Mutating a nanobody against a Burkholderiales response regulator

Target, a Burkholderiales response regulator (possibly one domain of it): MYDSINFDVFDNKQMTLPRILVVEDNPDSLFLAAEILRTLGYDVDTAESGELALKQLSANPRDILFTDVSLPGMSGIDLARAAHAQYPTLRIIFATGYGDTLTRSLDFAAATIRKPYDLDQLQAALAG

Starting nanobody, numbered sequentially: EVQLVESGGGLVQAGGSLRLSCAASGFTVSDDVMTWYRQAPGKEREWVAAITEGDETFYADSVKGRFTISRDNSKNTVYLQMNSLKPEDTAVYYCNVRLERGPSGSDYYWGQGTQVTVSS

Co-folded model of the target and the binder:
């Protein structure tokens, strides 16, 4: 019998690399955030609104929702609440200009990263 | 021309029910995410519910289990069934769609709203 340690066991940690949805209404900021994350090796999809993000989540499962708080229409807080209710294992990371501008209670854990953020801050939030 | 017309609001006692309608023209409700929002006097507009073109539904925590969003594609209409109404549900209710309309982005379209008043 050959060694029962196979590529699947060895690859499980590699196969769990998070799939990220980035939500940001400013196209330049969205492009930059997506490119940084792709350079780090993540599978990244993007949305310019909370409504489009819900559509994309329903079509393609994600592991991380990385969203601005300030979005037109549906806010990033509204998006996160709706997404968490439907996808309880989805990890939520907020990008905010005020660090702790989230004044409403959240029933779930979420990371917050203050803009402008550097690469170390982003990697720490993703590792979370 | 894109239009959204809400109807079905009114005065109802706590514990009662109402069904709101959002009749759409100028686009097809089954092709986009349709959303309900509400705004109480002196408060910010808050998101209530959404339905995707794939019929997946999403609800704000404050209405989950009491409200149901749905649509009837043959009437190009979206509904919000509101049960077990509370005074806190008193607001103007708006339906909304975001449509891709230009080379640089998309436009949000809102109806004029329908008033819901829940008395204790």
């Amino acid at each position: 019998m050959y060694d029962s340690i196979n590529f699947d066991v060895f690859d499980n940690k590699q196969m769990t690399l998070p799939r990220i949805l980035v939500v940001e209404d400013n196209p330049d900021s969205l492009f930059l955030a997506a490119e940084i994350l792709r350079t780090l090796g993540y599978d990244v999809d993007t949305a310019e609104s909370g409504e489009l993000a819900l559509k994309q989540l329903s079509a393609n499962p994600r592991d991380i929702l990385f969203t601005d708080v300030s979005l037109p229409g549906m806010s990033g807080i509204d998006l996160a609440r709706a997404a968490h209710a439907q996808y309880p294992t989805l990890r939520i990371i907020f990008a905010t200009g005020y660090g702790d501008t989230l004044t409403r209670s959240l029933d779930f854990a979420a990371a917050t990263i203050r803009k402008p953020y550097d690469l170390d801050q982003l990697q720490a939030a993703l590792a979370g | 021309e894109v239009q959204l017309v809400e109807s079905g609001g009114g005065l109802v006692q706590a514990g009662g029910s109402l069904r709101l309608s959002c009749a759409a023209s100028g686009f097809t409700v089954s092709d986009d995410v349709m959303t309900w929002y509400r705004q109480a006097p002196g408060k910010e507009r808050e998101w209530v519910a959404a339905i995707t073109e794939g019929d997946e539904t999403f609800y704000a925590d404050s209405v989950k289990g009491r409200f149901t969003i749905s649509r009837d594609n043959s009437k190009n209409t979206v509904y919000l069934q509101m049960n077990s109404l509370k005074p806190e549900d008193t607001a103007v209710y708006y339906c909304n769609v975001r449509l891709e309309r230009g080379p640089s982005g998309s436009d949000y379209y809102w109806g004029q709203g329908t008033q819901v008043t829940v008395s204790s």

Nothing was measured experimentally; all structures and binding effects are computational predictions.

1. The binder's valine 33 was changed to threonine, glutamate 56 to arginine and phenylalanine 58 to valine. On the target, Val33 had touched Glu51, Glu56 had contacted Ser58 and Tyr87, and Phe58 had covered Leu54, Ala82 and Gln86. The mutant was predicted to be far less able to bind than its parent. No reliable pose emerged, perhaps partly because valine could not fill the ring's space.

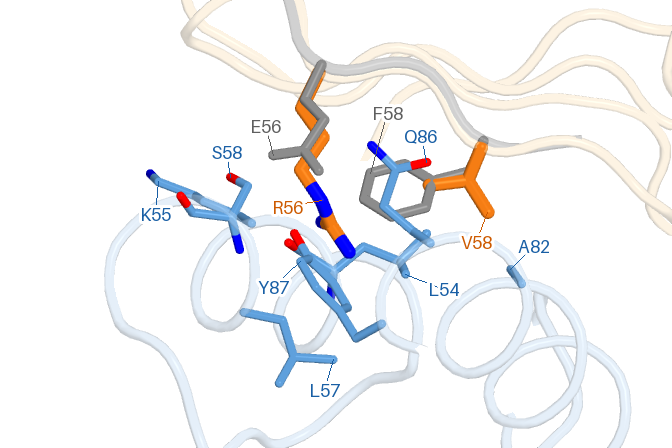
Phenylalanine 58 to valine and glutamate 56 to arginine on the parent's pose (old side chains gray, new orange), with target Leu54, Ser58 and Tyr87 in blue. Here and below, any dashes link polar atoms that lie close in one sampled model; a bond that most other predictions lack is treated as absent in the text.

2. Valine 33, against target Glu51, went to phenylalanine, and glutamate 53, salt-bridged to target Lys55, to tyrosine. The model expected greatly diminished binding. It could not place the binder confidently, possibly owing to crowding and the lost charge pair.

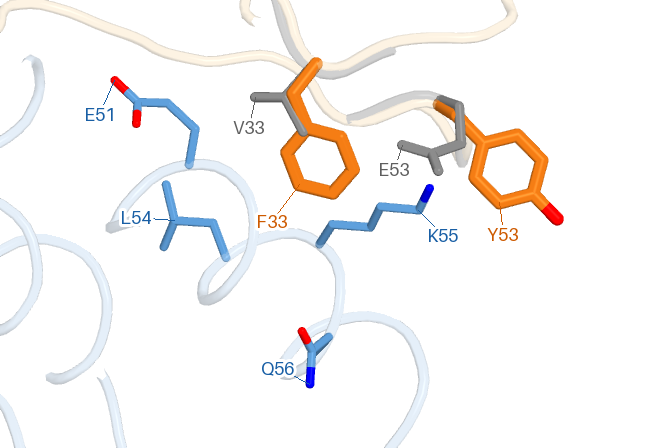
Valine 33 to phenylalanine and glutamate 53 to tyrosine on the parent's pose, with target Glu51 and Lys55.

3. Threonine 35 went to histidine, asparagine 96 to arginine and tyrosine 108 to isoleucine. The first two had grazed target Glu51, while Tyr108 had hydrogen-bonded to it and to the target's Pro72 backbone. Predicted binding was sharply reduced. The pose was uncertain, but isoleucine's side chain could supply neither bond.

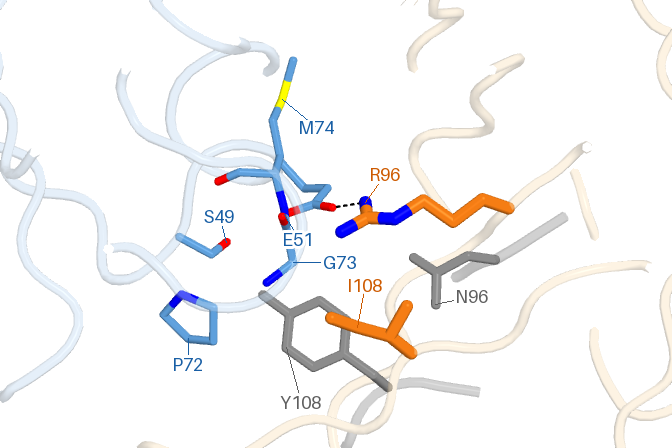
Tyrosine 108 to isoleucine and asparagine 96 to arginine, with target Glu51 and Pro72.

4. Threonine 52, lightly touching target Leu54, Lys55 and Ser58, went to valine, and glycine 54, without lasting contact, to aspartate. This mutant was expected to bind more tightly and became the parent. Val52 packed against target Leu54 and Lys55, while Asp54 stayed unengaged. The binder's Asp31 backbone gained a hydrogen bond to target Lys55, though its Asp61 lost a salt bridge to target Arg81. Trading a hydroxyl for a methyl probably suited the leucine and the lysine's hydrocarbon stem, but neither mutation was tried alone.

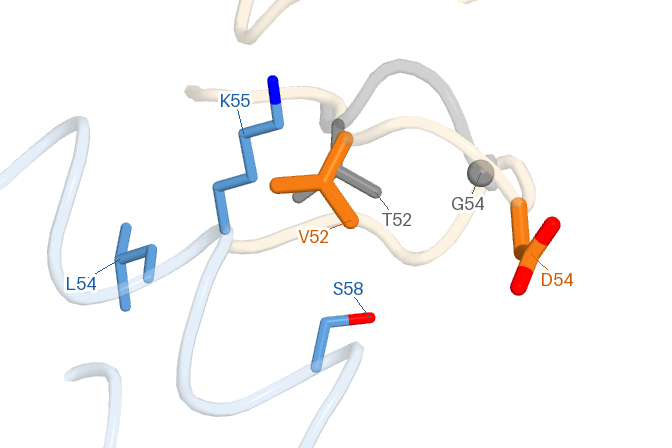
Threonine 52 to valine and glycine 54 to aspartate, with target Leu54 and Lys55.

5. In CDR3, glycine 105 went to serine and serine 106 to glycine. Both had brushed target Glu48, and Ser106 also target Leu52. The mutant was predicted to be better able to bind and became the parent. Neither new residue held a contact, so the contacts left the gain unexplained.

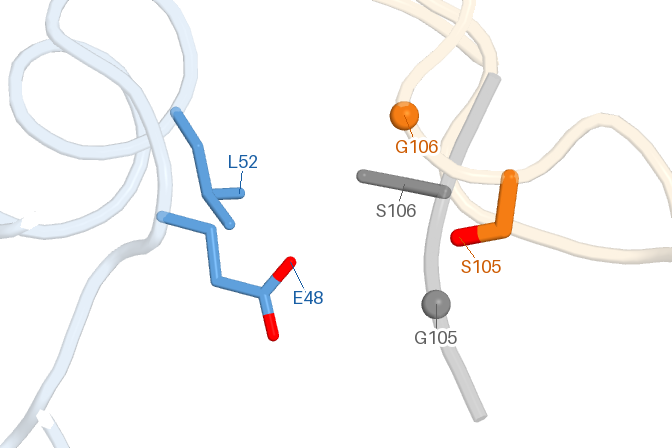
Glycine 105 to serine and serine 106 to glycine, with target Glu48 and Leu52.

6. Phenylalanine 58 went to tryptophan, glutamate 100 to aspartate and tyrosine 108 to valine. On the target, Phe58 had covered Leu54, Ala82, Gln86 and Tyr87, Glu100 had grazed Leu52, and Tyr108 had held Glu51, Pro72 and Gly73. The model expected diminished binding. Trp58 added contacts with target Leu57 and Ser58, and Asp100 paired with target Lys55, but Val108 disengaged. Losing the tyrosine may have outweighed those gains.

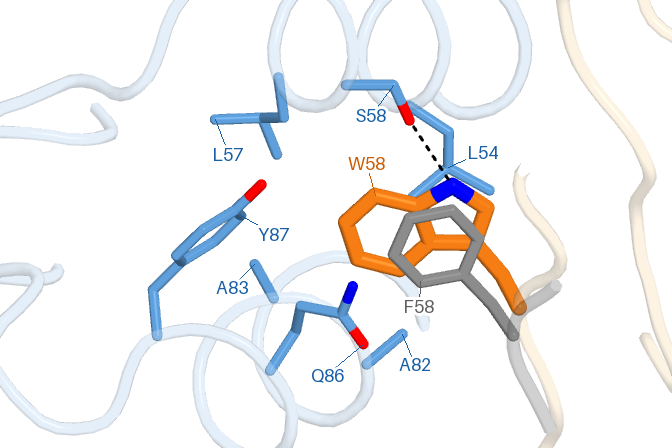
Phenylalanine 58 to tryptophan, with target Leu54, Leu57 and Tyr87.

7. In CDR2, glutamate 53 went to lysine, glutamate 56 to aspartate and phenylalanine 58 to tyrosine. On the target, Glu53 had paired with Lys55, Glu56 had hydrogen-bonded to Ser58, Gln86 and Tyr87, and Phe58 had covered the Leu54 patch. Modelled binding was reduced. Lys53 lost the salt bridge, Asp56 bonded only to target Ser58, and Tyr58 missed target Tyr87. Charge reversal and aspartate's shorter reach plausibly contributed.

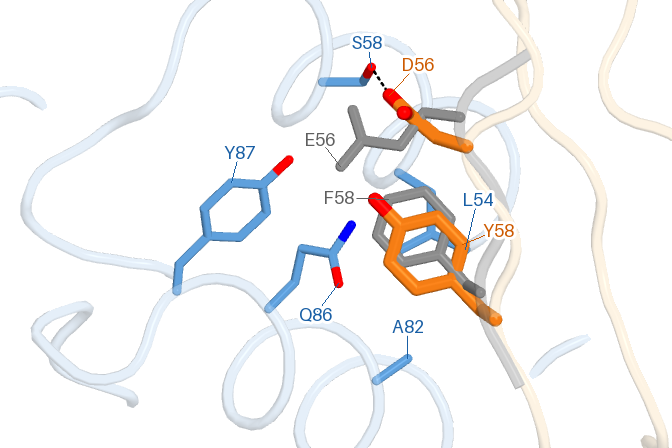
Phenylalanine 58 to tyrosine and glutamate 56 to aspartate, with target Ser58, Gln86 and Tyr87.

8. Valine 33 went to phenylalanine, glutamate 53 to alanine and arginine 98 to phenylalanine. Val33 had touched target Glu51 and Lys55, while Glu53 and Arg98 had formed salt bridges with target Lys55 and Glu48, respectively. The mutant was expected to bind far less tightly than the parent. No dependable pose remained, perhaps reflecting lost charge pairs or excess bulk at position 33.

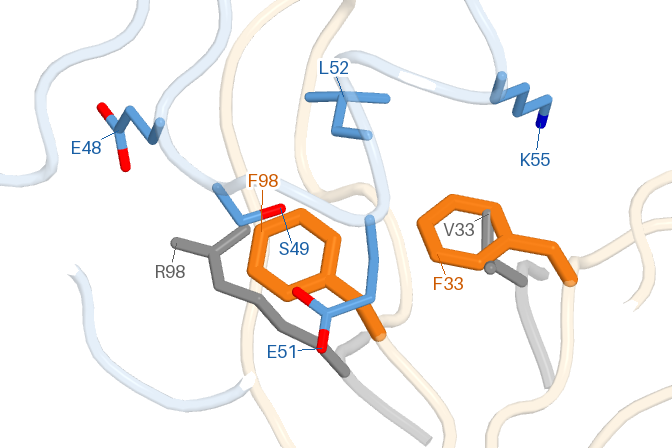
Arginine 98 and valine 33 to phenylalanine, with target Glu48, Glu51 and Lys55.

9. Valine 33, against target Glu51 and Lys55, went to threonine, and tyrosine 108, bonded to target Glu51 and Pro72, to alanine. The mutant was predicted to be much less able to bind. Thr33 kept only target Glu51, Ala108 held no contact, and binder Arg98 switched its salt bridge from target Glu48 to Glu51. The missing ring and hydroxyl probably mattered, though Thr33 may have contributed.

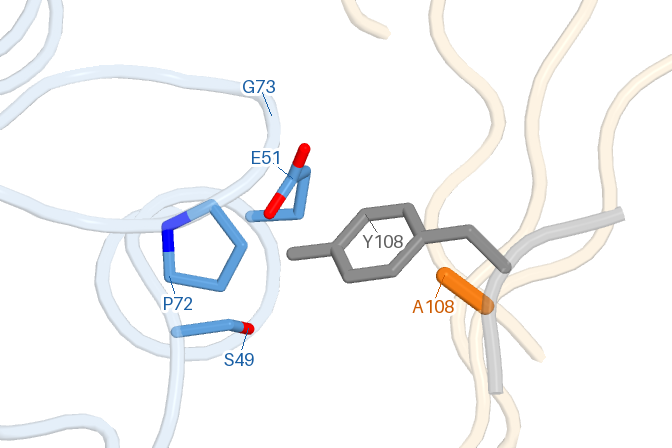
Tyrosine 108 to alanine, with target Glu51, Pro72 and Gly73.

10. Valine 52, against target Leu54 and Lys55, went to glutamine, and phenylalanine 58, also on target Leu54, to leucine. The model expected greatly diminished binding. Placement was unreliable, possibly because a polar amide and a smaller side chain covered this patch poorly.

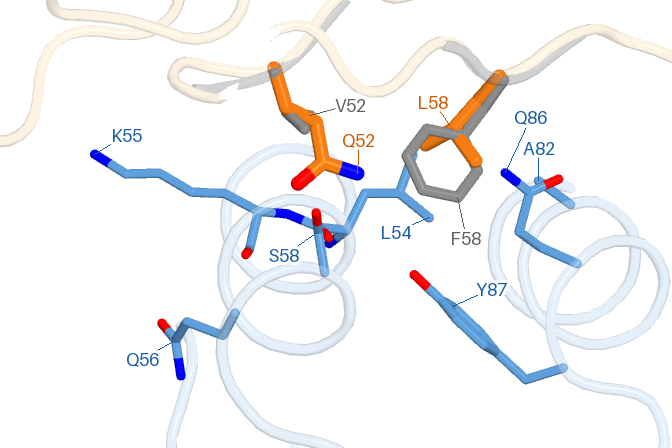
Phenylalanine 58 to leucine and valine 52 to glutamine on the parent's pose, with target Leu54 and Lys55.

11. Valine 52 went to isoleucine, glutamate 56 to aspartate and tyrosine 108 to glutamate. Their target partners had included Leu54, Tyr87 and Glu51, respectively. Predicted binding was sharply reduced. No convincing pose emerged, and repulsion between Glu108 and target Glu51 was one possible cause.

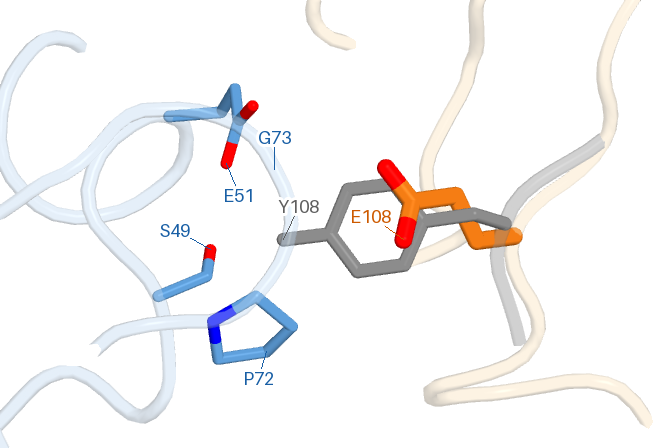
Tyrosine 108 to glutamate on the parent's pose, with target Glu51 and Pro72.

12. Threonine 35, skimming target Glu51, and phenylalanine 58, on the target's Leu54 patch, both went to asparagine. The mutant was expected to bind much less tightly than the parent. Its pose was unresolved; a small amide was probably a poor substitute for the hydrophobic ring.

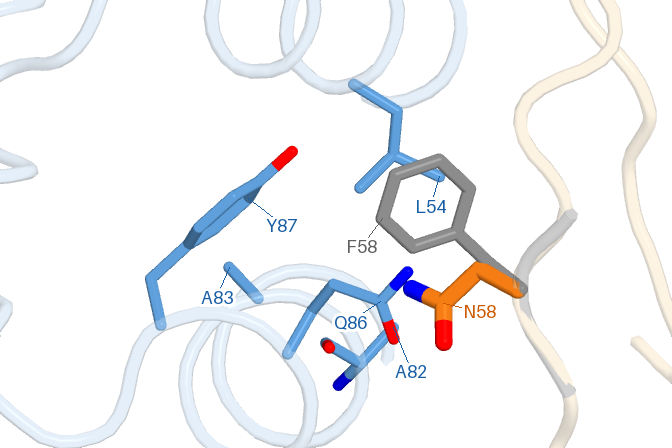
Phenylalanine 58 to asparagine on the parent's pose, with target Leu54 and Ala82.

13. Threonine 35, beside target Glu51, went to arginine, and phenylalanine 58, on the same target patch, to tyrosine. The mutant was predicted to be far less able to bind. It could not be placed reliably. Since mutant 7 had kept a pose with Tyr58, the bulky Arg35 seemed the likelier cause.

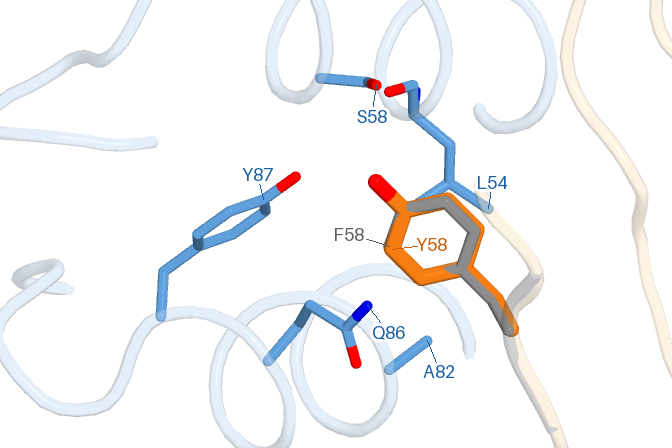
Phenylalanine 58 to tyrosine on the parent's pose, with target Leu54 and Tyr87.

14. Phenylalanine 58 went to proline and tyrosine 108 to isoleucine, replacing the rings against target Leu54 and Pro72, respectively. The model expected greatly diminished binding. The binder shifted, with Pro58 meeting target Tyr98, Thr101 and Leu102, and Ile108 meeting target Asp107. Framework Tyr37 lost its hydrogen bond to target Glu51. The rings had presumably helped anchor the original pose.

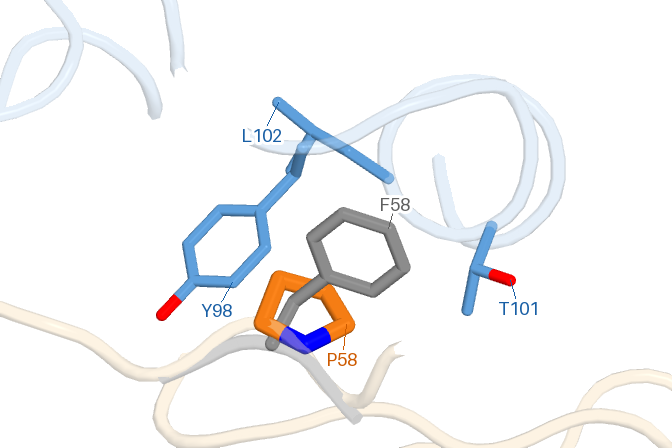
Phenylalanine 58 to proline, the parent laid onto the mutant's pose, with target Tyr98, Thr101 and Leu102.

15. Glutamates 53 and 56 went to glutamine and phenylalanine 58 to tyrosine. Their target partners had included Lys55, Ser58 and Leu54, respectively. Predicted binding was roughly maintained, and the parent was kept. The glutamines still touched target Lys55 and Ser58, without the salt bridge or hydrogen bonds. Tyr58 retained the packing and hydrogen-bonded to the target's Tyr87 and Leu54 backbone, perhaps compensating.

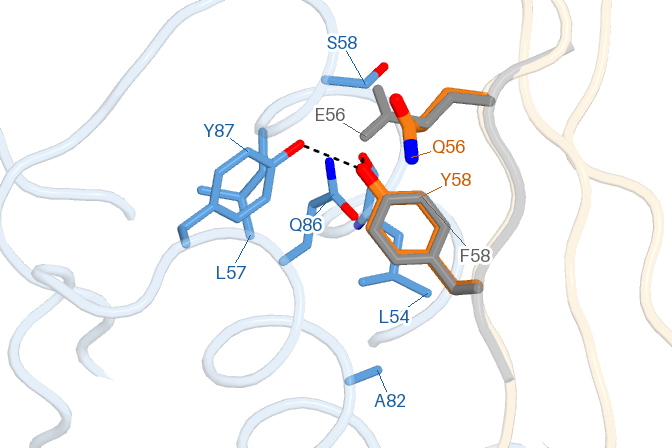
Phenylalanine 58 to tyrosine and glutamate 56 to glutamine, with target Leu54, Ser58 and Tyr87.

16. Glutamate 53, paired with target Lys55, went to aspartate; arginine 98, paired with target Glu48, to leucine; and glycine 102, without lasting contact, to threonine. The mutant was expected to bind far more tightly and replaced the parent. Asp53 kept its salt bridge, Leu98 settled against target Leu52, and Thr102 stayed unengaged. Elsewhere in CDR3, Glu100 packed against target Leu52, the Pro103 backbone hydrogen-bonded to target Gln56, and Ser104 to the target's Thr46 backbone. A hydrophobic contact may have helped seat the loop, though no mutation was isolated.

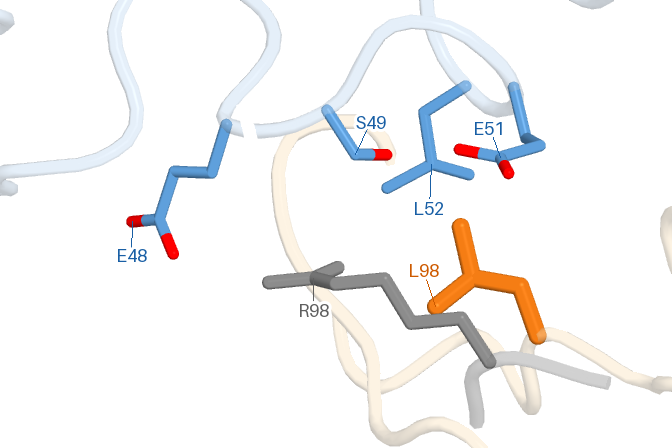
Arginine 98 to leucine, with target Glu48 and Leu52.

The best design was mutant 16, which inherited the mutations of mutants 4 and 5 and was predicted to bind far better than the start: EVQLVESGGGLVQAGGSLRLSCAASGFTVSDDVMTWYRQAPGKEREWVAAIVDDDETFYADSVKGRFTISRDNSKNTVYLQMNSLKPEDTAVYYCNVLLERTPSSGDYYWGQGTQVTVSS

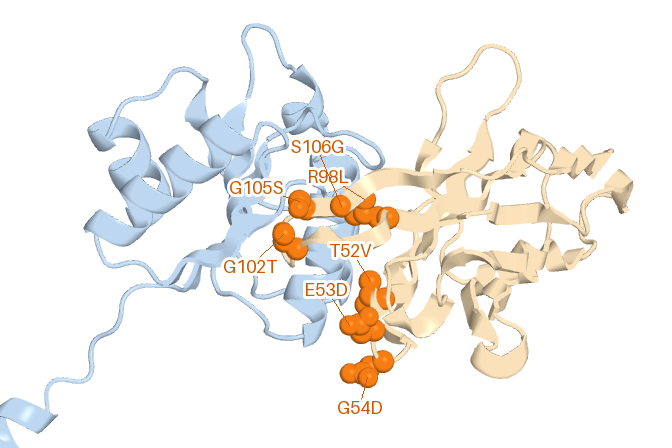
The final complex, target pale blue and binder pale orange, with side chains that differ from the start as orange spheres.

The predictions favored a binder with aromatic anchors: phenylalanine, or possibly tyrosine, at 58 against target Leu54, Ala82, Gln86 and Tyr87, and tyrosine at 108 bonding to target Glu51 and Pro72. Framework Tyr37 and Trp47, never mutated, added contacts around target Met74. The preferred design had compact valines at 33 and 52, an acid at 53 facing target Lys55, a glutamate at 56 long enough to reach target Gln86 and Tyr87, and leucine at 98 against target Leu52.

The predictions argued against non-aromatic residues at binder position 58, a positive charge at 53, and replacing its Tyr108, Val33 or Thr35. Because every mutant combined mutations, these preferences for single positions remained inferences.